The target is a DUF433 domain-containing protein from Hyphomicrobiales, or possibly one domain of it: MGVDDVLSQDAAIMSGAVVFRGTRVPVSALFAYLGAGDSLDEFLLDFPTVEREQAETAIRLAGEDLERLVDKRAA

The starting binder is a nanobody (VHH): QVQLQESGGGLVQPGGSLRLSCAASGSDDPPISQGWYRQPPGKQREWVATIYLDGETQYADSVKGRFAISRDNAKNTVYLQMNDLKPEDTAVYYCNAILGYGKSWGQGTQVTVSS

The predicted pose of the binder on its target:
Amino acid sequence: MGVDDVLSQDAAIMSGAVVFRGTRVPVSALFAYLGAGDSLDEFLLDFPTVEREQAETAIRLAGEDLERLVDKRAA
Amino acid sequence: QVQLQESGGGLVQPGGSLRLSCAASGSDDPPISQGWYRQPPGKQREWVATIYLDGETQYADSVKGRFAISRDNAKNTVYLQMNDLKPEDTAVYYCNAILGYGKSWGQGTQVTVSS
Repeated sequence: MGVDDVLSQDAAIMSGAVVFRGTRVPVSALFAYLGAGDSLDEFLLDFPTVEREQAETAIRLAGEDLERLVDKRAA
Repeated sequence: QVQLQESGGGLVQPGGSLRLSCAASGSDDPPISQGWYRQPPGKQREWVATIYLDGETQYADSVKGRFAISRDNAKNTVYLQMNDLKPEDTAVYYCNAILGYGKSWGQGTQVTVSS
């Protein structure tokens, strides 16, 4: 499952913020929760339009992207 | 970091109204989303309403048509107008805000609807 399956960006939605596909929930809200020490379950409770699979996929993709940033620094 | 302060809770009879306020301080930028949540006695916290930076609003089914969320950017304050209150609306009401990759919760305000 790739980024386009779980996230979207449309100028008509949240002024073009990156949101979970099919919702108005910014992807940054997930990481605001996790960074504060809240669980994925707490995030999903508070943002019920987001599906668990979407959030889990976003977490995986973010981790993979962080690894790529380290690789670019080495170049 | 943004600080949030709820106010406006209290005791009200069924069918009555209250307006909750959530004042924000500590940031010049508006949050990307602000929401109201409630925790009824002995129950899990539940989502009530959200207002997004673009001004769009969303509501839980249990409150649609009775509650209205709004924002006054000049006062950095989000409101929850609660009409036609019912005993099942009794809860501690919390506001939160998402600002970039950070979030803050208020301390909560008690709403009690007596039967």

The site combines target helix residues, including S28, Y33 and D46, with loop residues, including M14, R24, P26 and F47. The binder's CDR1 lies against target P26, its CDR2 against M14 and R24, and its CDR3 mainly along the stretch from S28 to D38, while its framework covers L45, D46 and P48. Numbering is sequential along each chain and follows no antibody scheme. All structures and changes in binding are computed predictions, with none measured.

Trial 1 changes E to A at binder position 56, and predicted binding is essentially unchanged. Both side chains at this CDR2 position rest against target R24, so the glutamate's charge appears dispensable in the starting design. The edit is not kept.

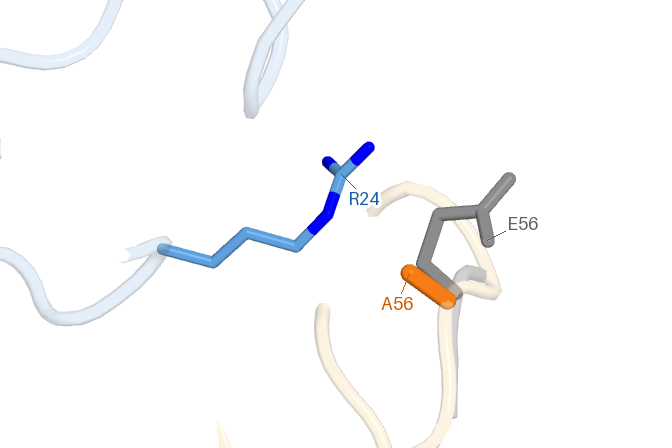
E to A at position 56 beside target R24, with the old side chain gray, the new one orange and target residues blue. Each close-up shows one of several predicted models, with close polar atoms joined by dashes; a bond that most other predictions lack is treated as absent in the text.

Trial 2, Q to E at position 58, gives a predicted gain and becomes the best design so far. The glutamine in CDR2 only grazes target R24, and the glutamate only grazes target T49. Added negative charge near the arginine may help, but these faint contacts do not explain the gain.

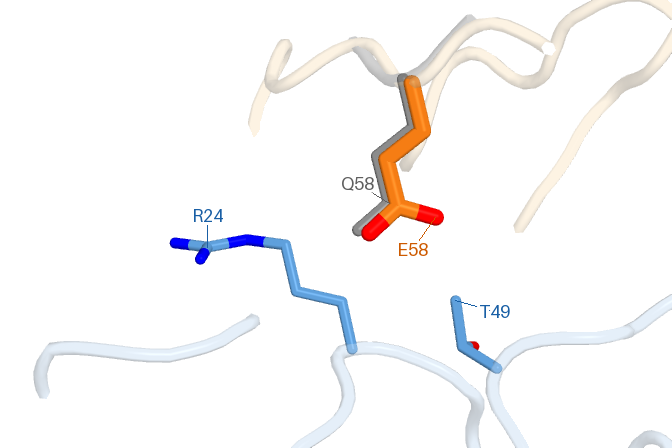
Q to E at position 58, with target R24 and T49.

Trial 3 changes Y to F at position 52, with no appreciable predicted effect. Either ring in CDR2 lies against target M14 and R24, which suggests that the hydroxyl adds little. Binder Y52 stays.

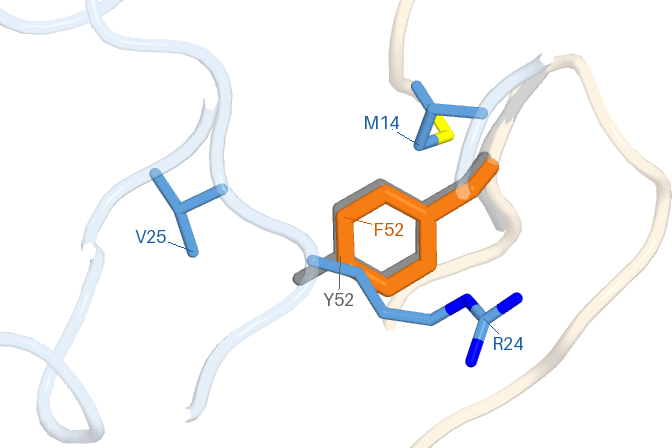
Y to F at position 52, with target M14, R24 and V25.

Trial 4 combines D to K at position 54 with G to T at position 102, for a predicted loss. Binder D54 in CDR2 sits against target M14, hydrogen bonds to its backbone and forms a salt bridge with target R24. Lysine trades all of this for contact with target I13, while binder E56 picks up a salt bridge to R24. Position 102 in CDR3 only brushes target A32 before and after. The charge reversal is the likelier cause, although the edits are not separated, and neither is kept.

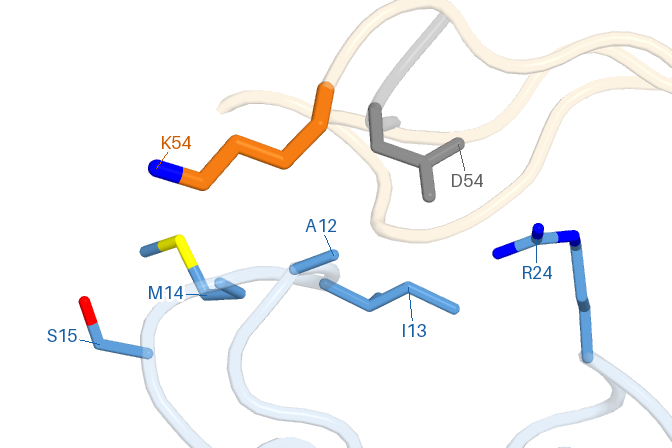
D to K at position 54, with target residues including I13, M14 and R24.

In trial 5, I to L at position 32 brings a predicted gain. This CDR1 residue stays against target P26, and binder L53 gains contact with target M14. Leucine has the same size as isoleucine but branches farther from the backbone, which may let CDR1 and CDR2 settle better onto these nonpolar residues. The best design so far now carries L32 and E58.

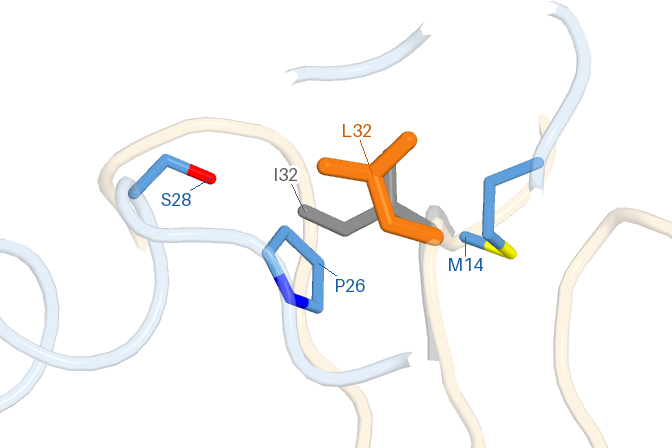
I to L at position 32, with target M14, P26 and S28.

Trial 6, D to Y at position 54, produces a large predicted loss. The tyrosine cannot be placed reliably, so its contacts are unknown. A bulky neutral ring probably cannot replace the small carboxylate that links the backbone of target M14 to the side chain of target R24. Binder D54 remains.

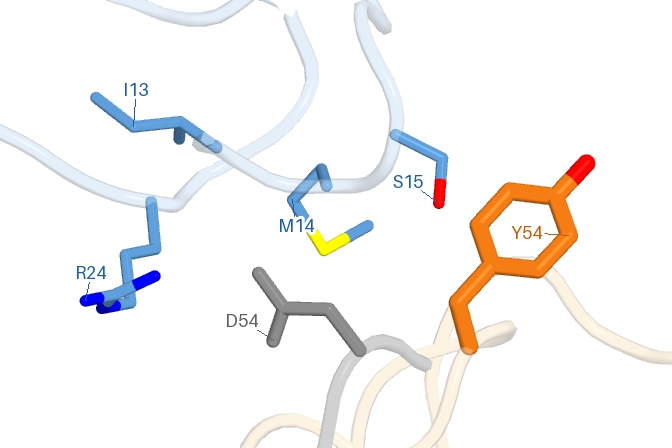
D to Y at position 54, with target I13, M14, S15 and R24.

Trial 7 changes L to K at position 53 and leaves predicted binding about level. Contact between this CDR2 residue and target M14 becomes marginal, while binder K103 gains contact with target A32. Close packing by the leucine appears to matter little, and the edit is not adopted.

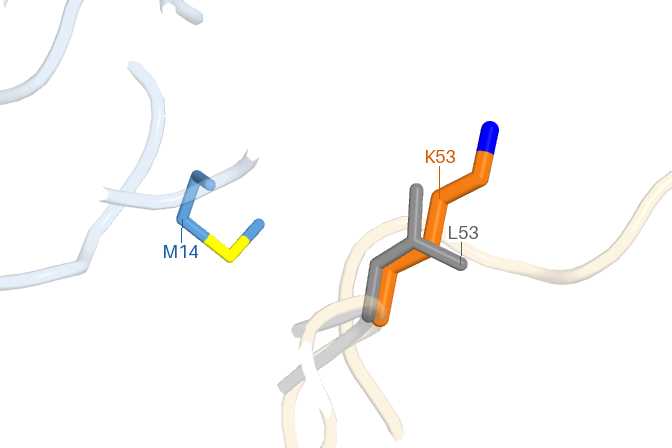
L to K at position 53, with target M14.

Trial 8 pairs S to T at position 33 with E to G at position 56, and the result is a large predicted loss. In CDR1, serine skims target F47, and threonine skims both F47 and P26. Glycine gives up the contact that binder E56 makes with target R24. Farther away, binder Q44 leaves target L45, and target S28 loses both its hydrogen bond to the backbone of binder G100 and its contact with binder Y101. This spread suggests a shift of the whole binder, but the trial alone cannot assign it to either edit. The pair is discarded.

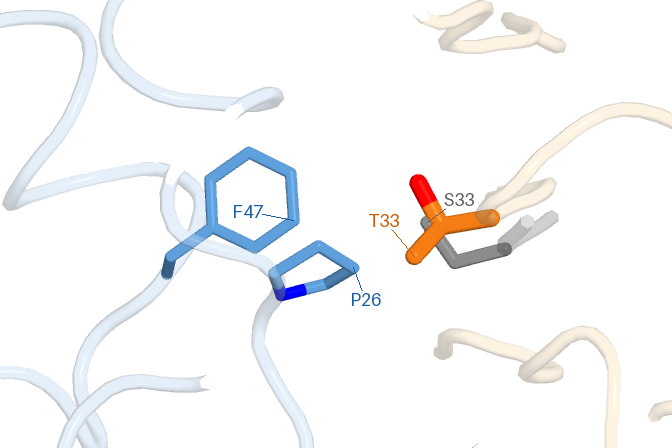
S to T at position 33, with target P26 and F47.

Trial 9 makes two edits, Y to F at position 52 and E to D at position 56, with a large predicted loss. The ring still meets target M14, R24 and V25. The aspartate stays against R24 and adds a salt bridge to it, and binder K103 gains contact with target A32. These contacts do not account for the loss. Because phenylalanine is neutral in trial 3, on an earlier design, the shorter acid is the more likely cause. Neither edit is retained.

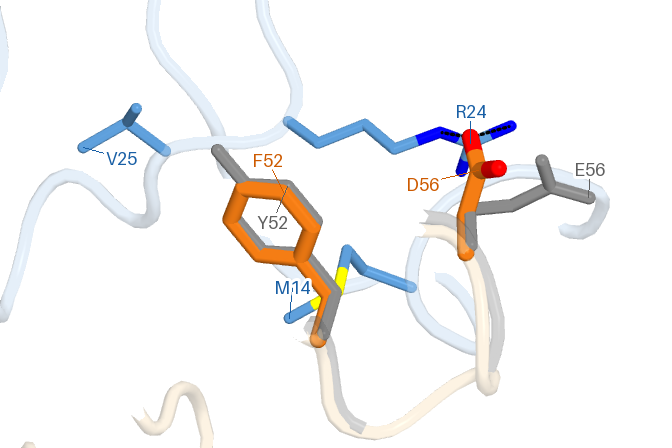
Y to F at position 52 and E to D at position 56, with target M14, R24 and V25.

In trial 10, L to H at position 32 leads to a predicted loss. Histidine still lies against target P26, but its flat, polar ring is presumably a poorer match for proline's hydrocarbon surface. Binder L32 stays.

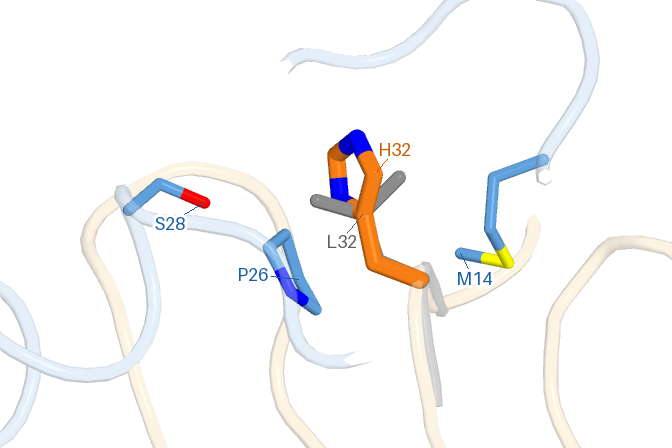
L to H at position 32, with target M14, P26 and S28.

Trial 11, Y to A at position 52, gives a predicted loss. Alanine keeps contact with target M14 and R24 but no longer reaches V25. Together with the tolerance for phenylalanine in trial 3, this suggests that the useful feature is the surface covered by the ring. The tyrosine is retained.

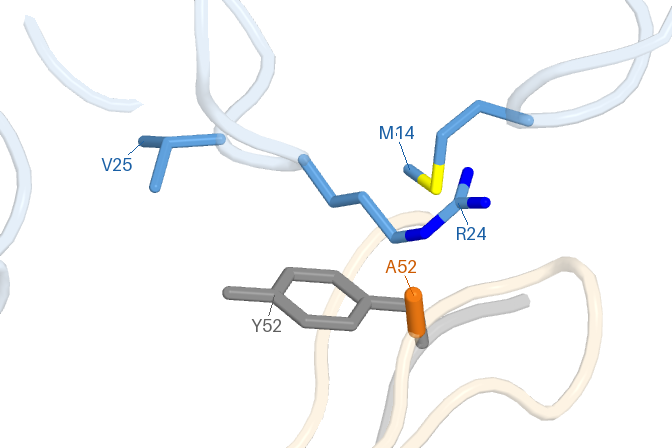
Y to A at position 52, with target M14, R24 and V25.

Trial 12 changes S to T at position 33 alone and yields a predicted gain. Where serine hardly reaches target F47, threonine sits against both P26 and F47, probably because its added methyl group fills a small nonpolar gap. T33 joins L32 and E58 in the best design so far. Trial 8 differs from this design only by glycine at position 56, which ties that loss to the glycine.

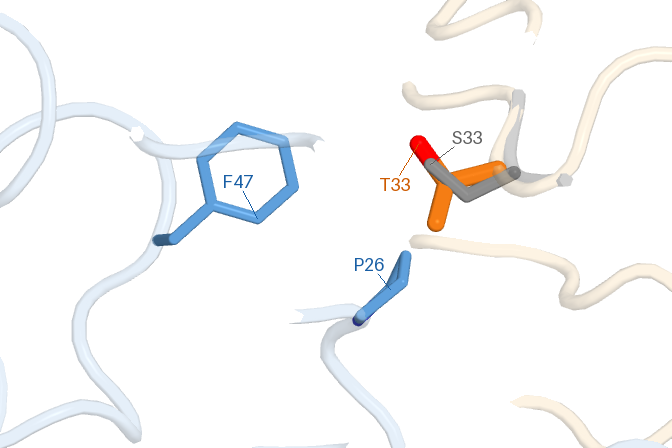
S to T at position 33, with target P26 and F47.

Trial 13 applies Y to F at position 52 to this updated design, and predicted binding holds steady. Contacts with target M14, R24 and V25 persist, again suggesting little role for the hydroxyl. The binder keeps Y52.

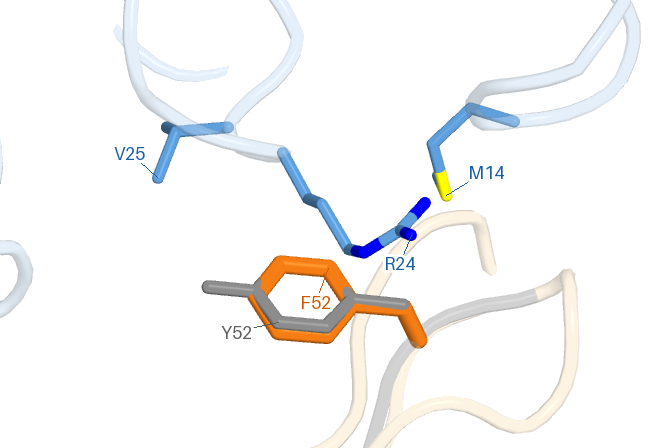
Y to F at position 52, with target M14, R24 and V25.

Trial 14 combines Y to F at position 52 with E to G at position 56, giving a large predicted loss. The ring adds target P26 to its contacts and binder E58 gains a hydrogen bond to target T49, but glycine scarcely meets target R24. Binder T33 loses target P26, binder Q44 loses target L45, and the backbone of binder G100 loses its hydrogen bond to target S28. Comparison with trial 13 implicates the glycine, and neither edit is kept. Since alanine is tolerated in the starting design, while glycine and aspartate both accompany losses, position 56 may matter more for backbone shape than for charge.

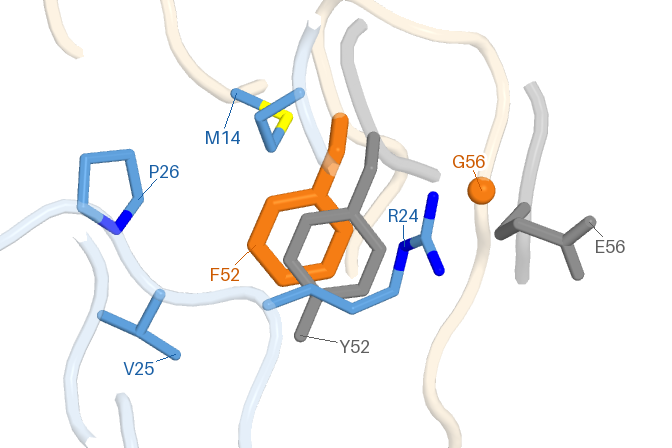
Y to F at position 52 and E to G at position 56, with target M14, R24, V25 and P26.

In trial 15, L to S at position 53 makes little predicted difference. The small polar side chain has only glancing contact with target M14, much like lysine in trial 7, so the position appears permissive. The edit is not carried forward.

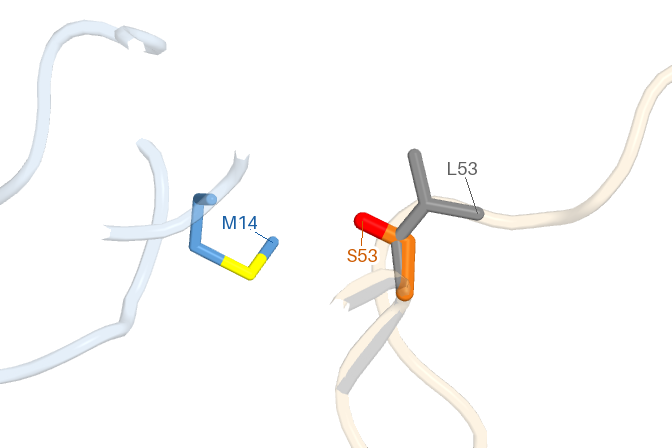
L to S at position 53, with target M14.

Trial 16, D to T at position 54, results in a predicted loss. Threonine stays against target M14 but makes neither the hydrogen bond to its backbone nor the salt bridge to target R24. Binder T33 also loses target F47, and binder Y52 loses target V25. Binder E56 and E58 both form salt bridges to R24 without making up the difference, suggesting that the placement of the carboxylate matters more than nearby charge. D54 stays in the binder.

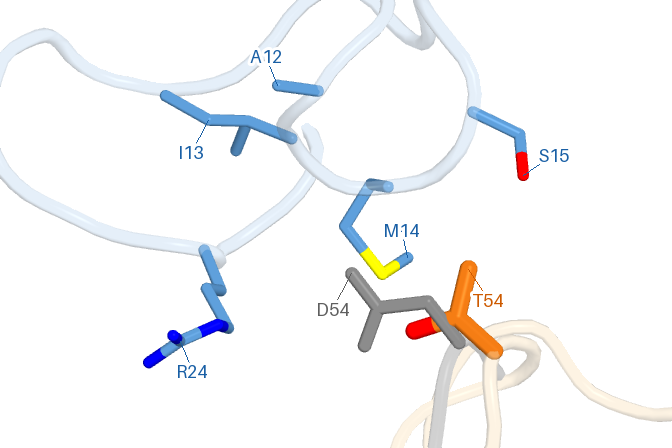
D to T at position 54, with target residues including M14 and R24.

Trial 17 pairs L to K at position 53 with N to Q at position 96, for a predicted gain. Lysine lies against target M14 as leucine does, and glutamine in CDR3 preserves the hydrogen bond to target Y33, so the contacts offer no clear explanation. The neutral result for lysine in trial 7 points toward the glutamine, whose extra length might improve the bond's geometry, but that edit is not tested alone. Both enter the best design so far.

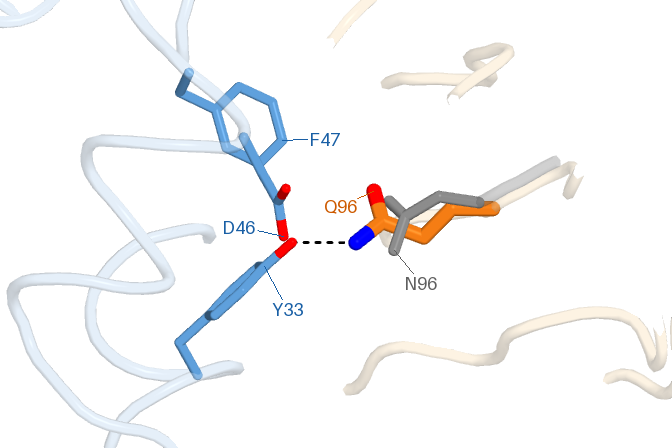
N to Q at position 96, with target Y33, D46 and F47.

Trial 18 changes D to F at position 29, and predicted binding stays about the same. Neither side chain at this CDR1 position makes lasting contact with the target, which probably explains why so different a residue has so little effect. Binder L32 gains contact with target M14, but the edit is not kept.

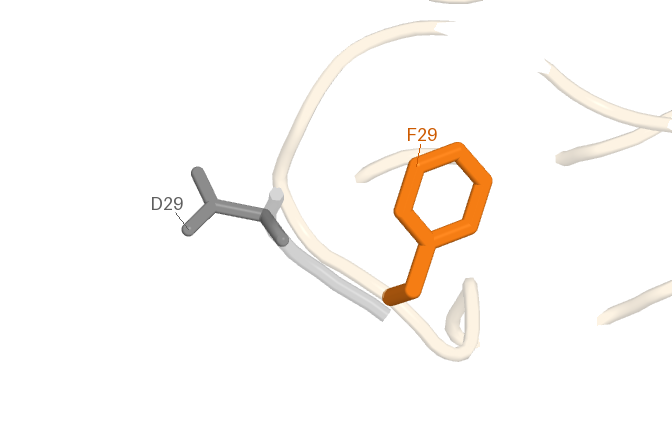
D to F at position 29, with no target residue near enough to be drawn.

The best design overall comes from trial 17 and shows a large predicted gain over the start, with a confidently modelled interface. It carries I to L at position 32, S to T at position 33, L to K at position 53, Q to E at position 58 and N to Q at position 96.

Its sequence is: QVQLQESGGGLVQPGGSLRLSCAASGSDDPPLTQGWYRQPPGKQREWVATIYKDGETEYADSVKGRFAISRDNAKNTVYLQMNDLKPEDTAVYYCQAILGYGKSWGQGTQVTVSS

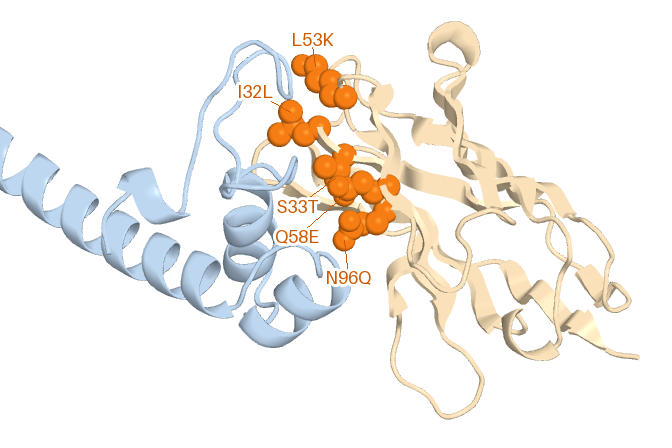
The whole final complex, with the target pale blue, the binder pale orange and side chains that differ from the start as orange spheres.

Against this target, the predictions favor a CDR2 built around target M14 and R24. Binder position 54 calls for aspartate, which engages both, and position 52 for an aromatic ring, either tyrosine or phenylalanine, that also reaches target V25. Glutamate is preferred to glutamine at position 58. Position 56 accepts glutamate or, at least in the starting design, alanine, and position 53 tolerates leucine, lysine or serine. Near target P26, the predictions favor modest nonpolar surfaces from binder L32 and T33. Facing target Y33, they favor a hydrogen-bonding glutamine at position 96, as tested together with binder K53.

The rest of the modelled interface comes from residues that the trials do not vary. In CDR3, binder I98 and Y101 cover target A29, F47, S28 and F31, the backbone of binder G100 hydrogen bonds to target S28, and binder K103 pairs with target D38. In the framework, binder R45 pairs with target E42 and D46, binder Y37 and W105 also meet D46, and binder Q44 and W47 rest on target L45 and P48.

The predictions argue against tyrosine, threonine and probably lysine at binder position 54, alanine at 52, histidine at 32, and glycine and probably aspartate at 56. They favor small adjustments of side-chain shape that preserve the existing polar contacts, and an added salt bridge to target R24 is not by itself a sign of stronger predicted binding.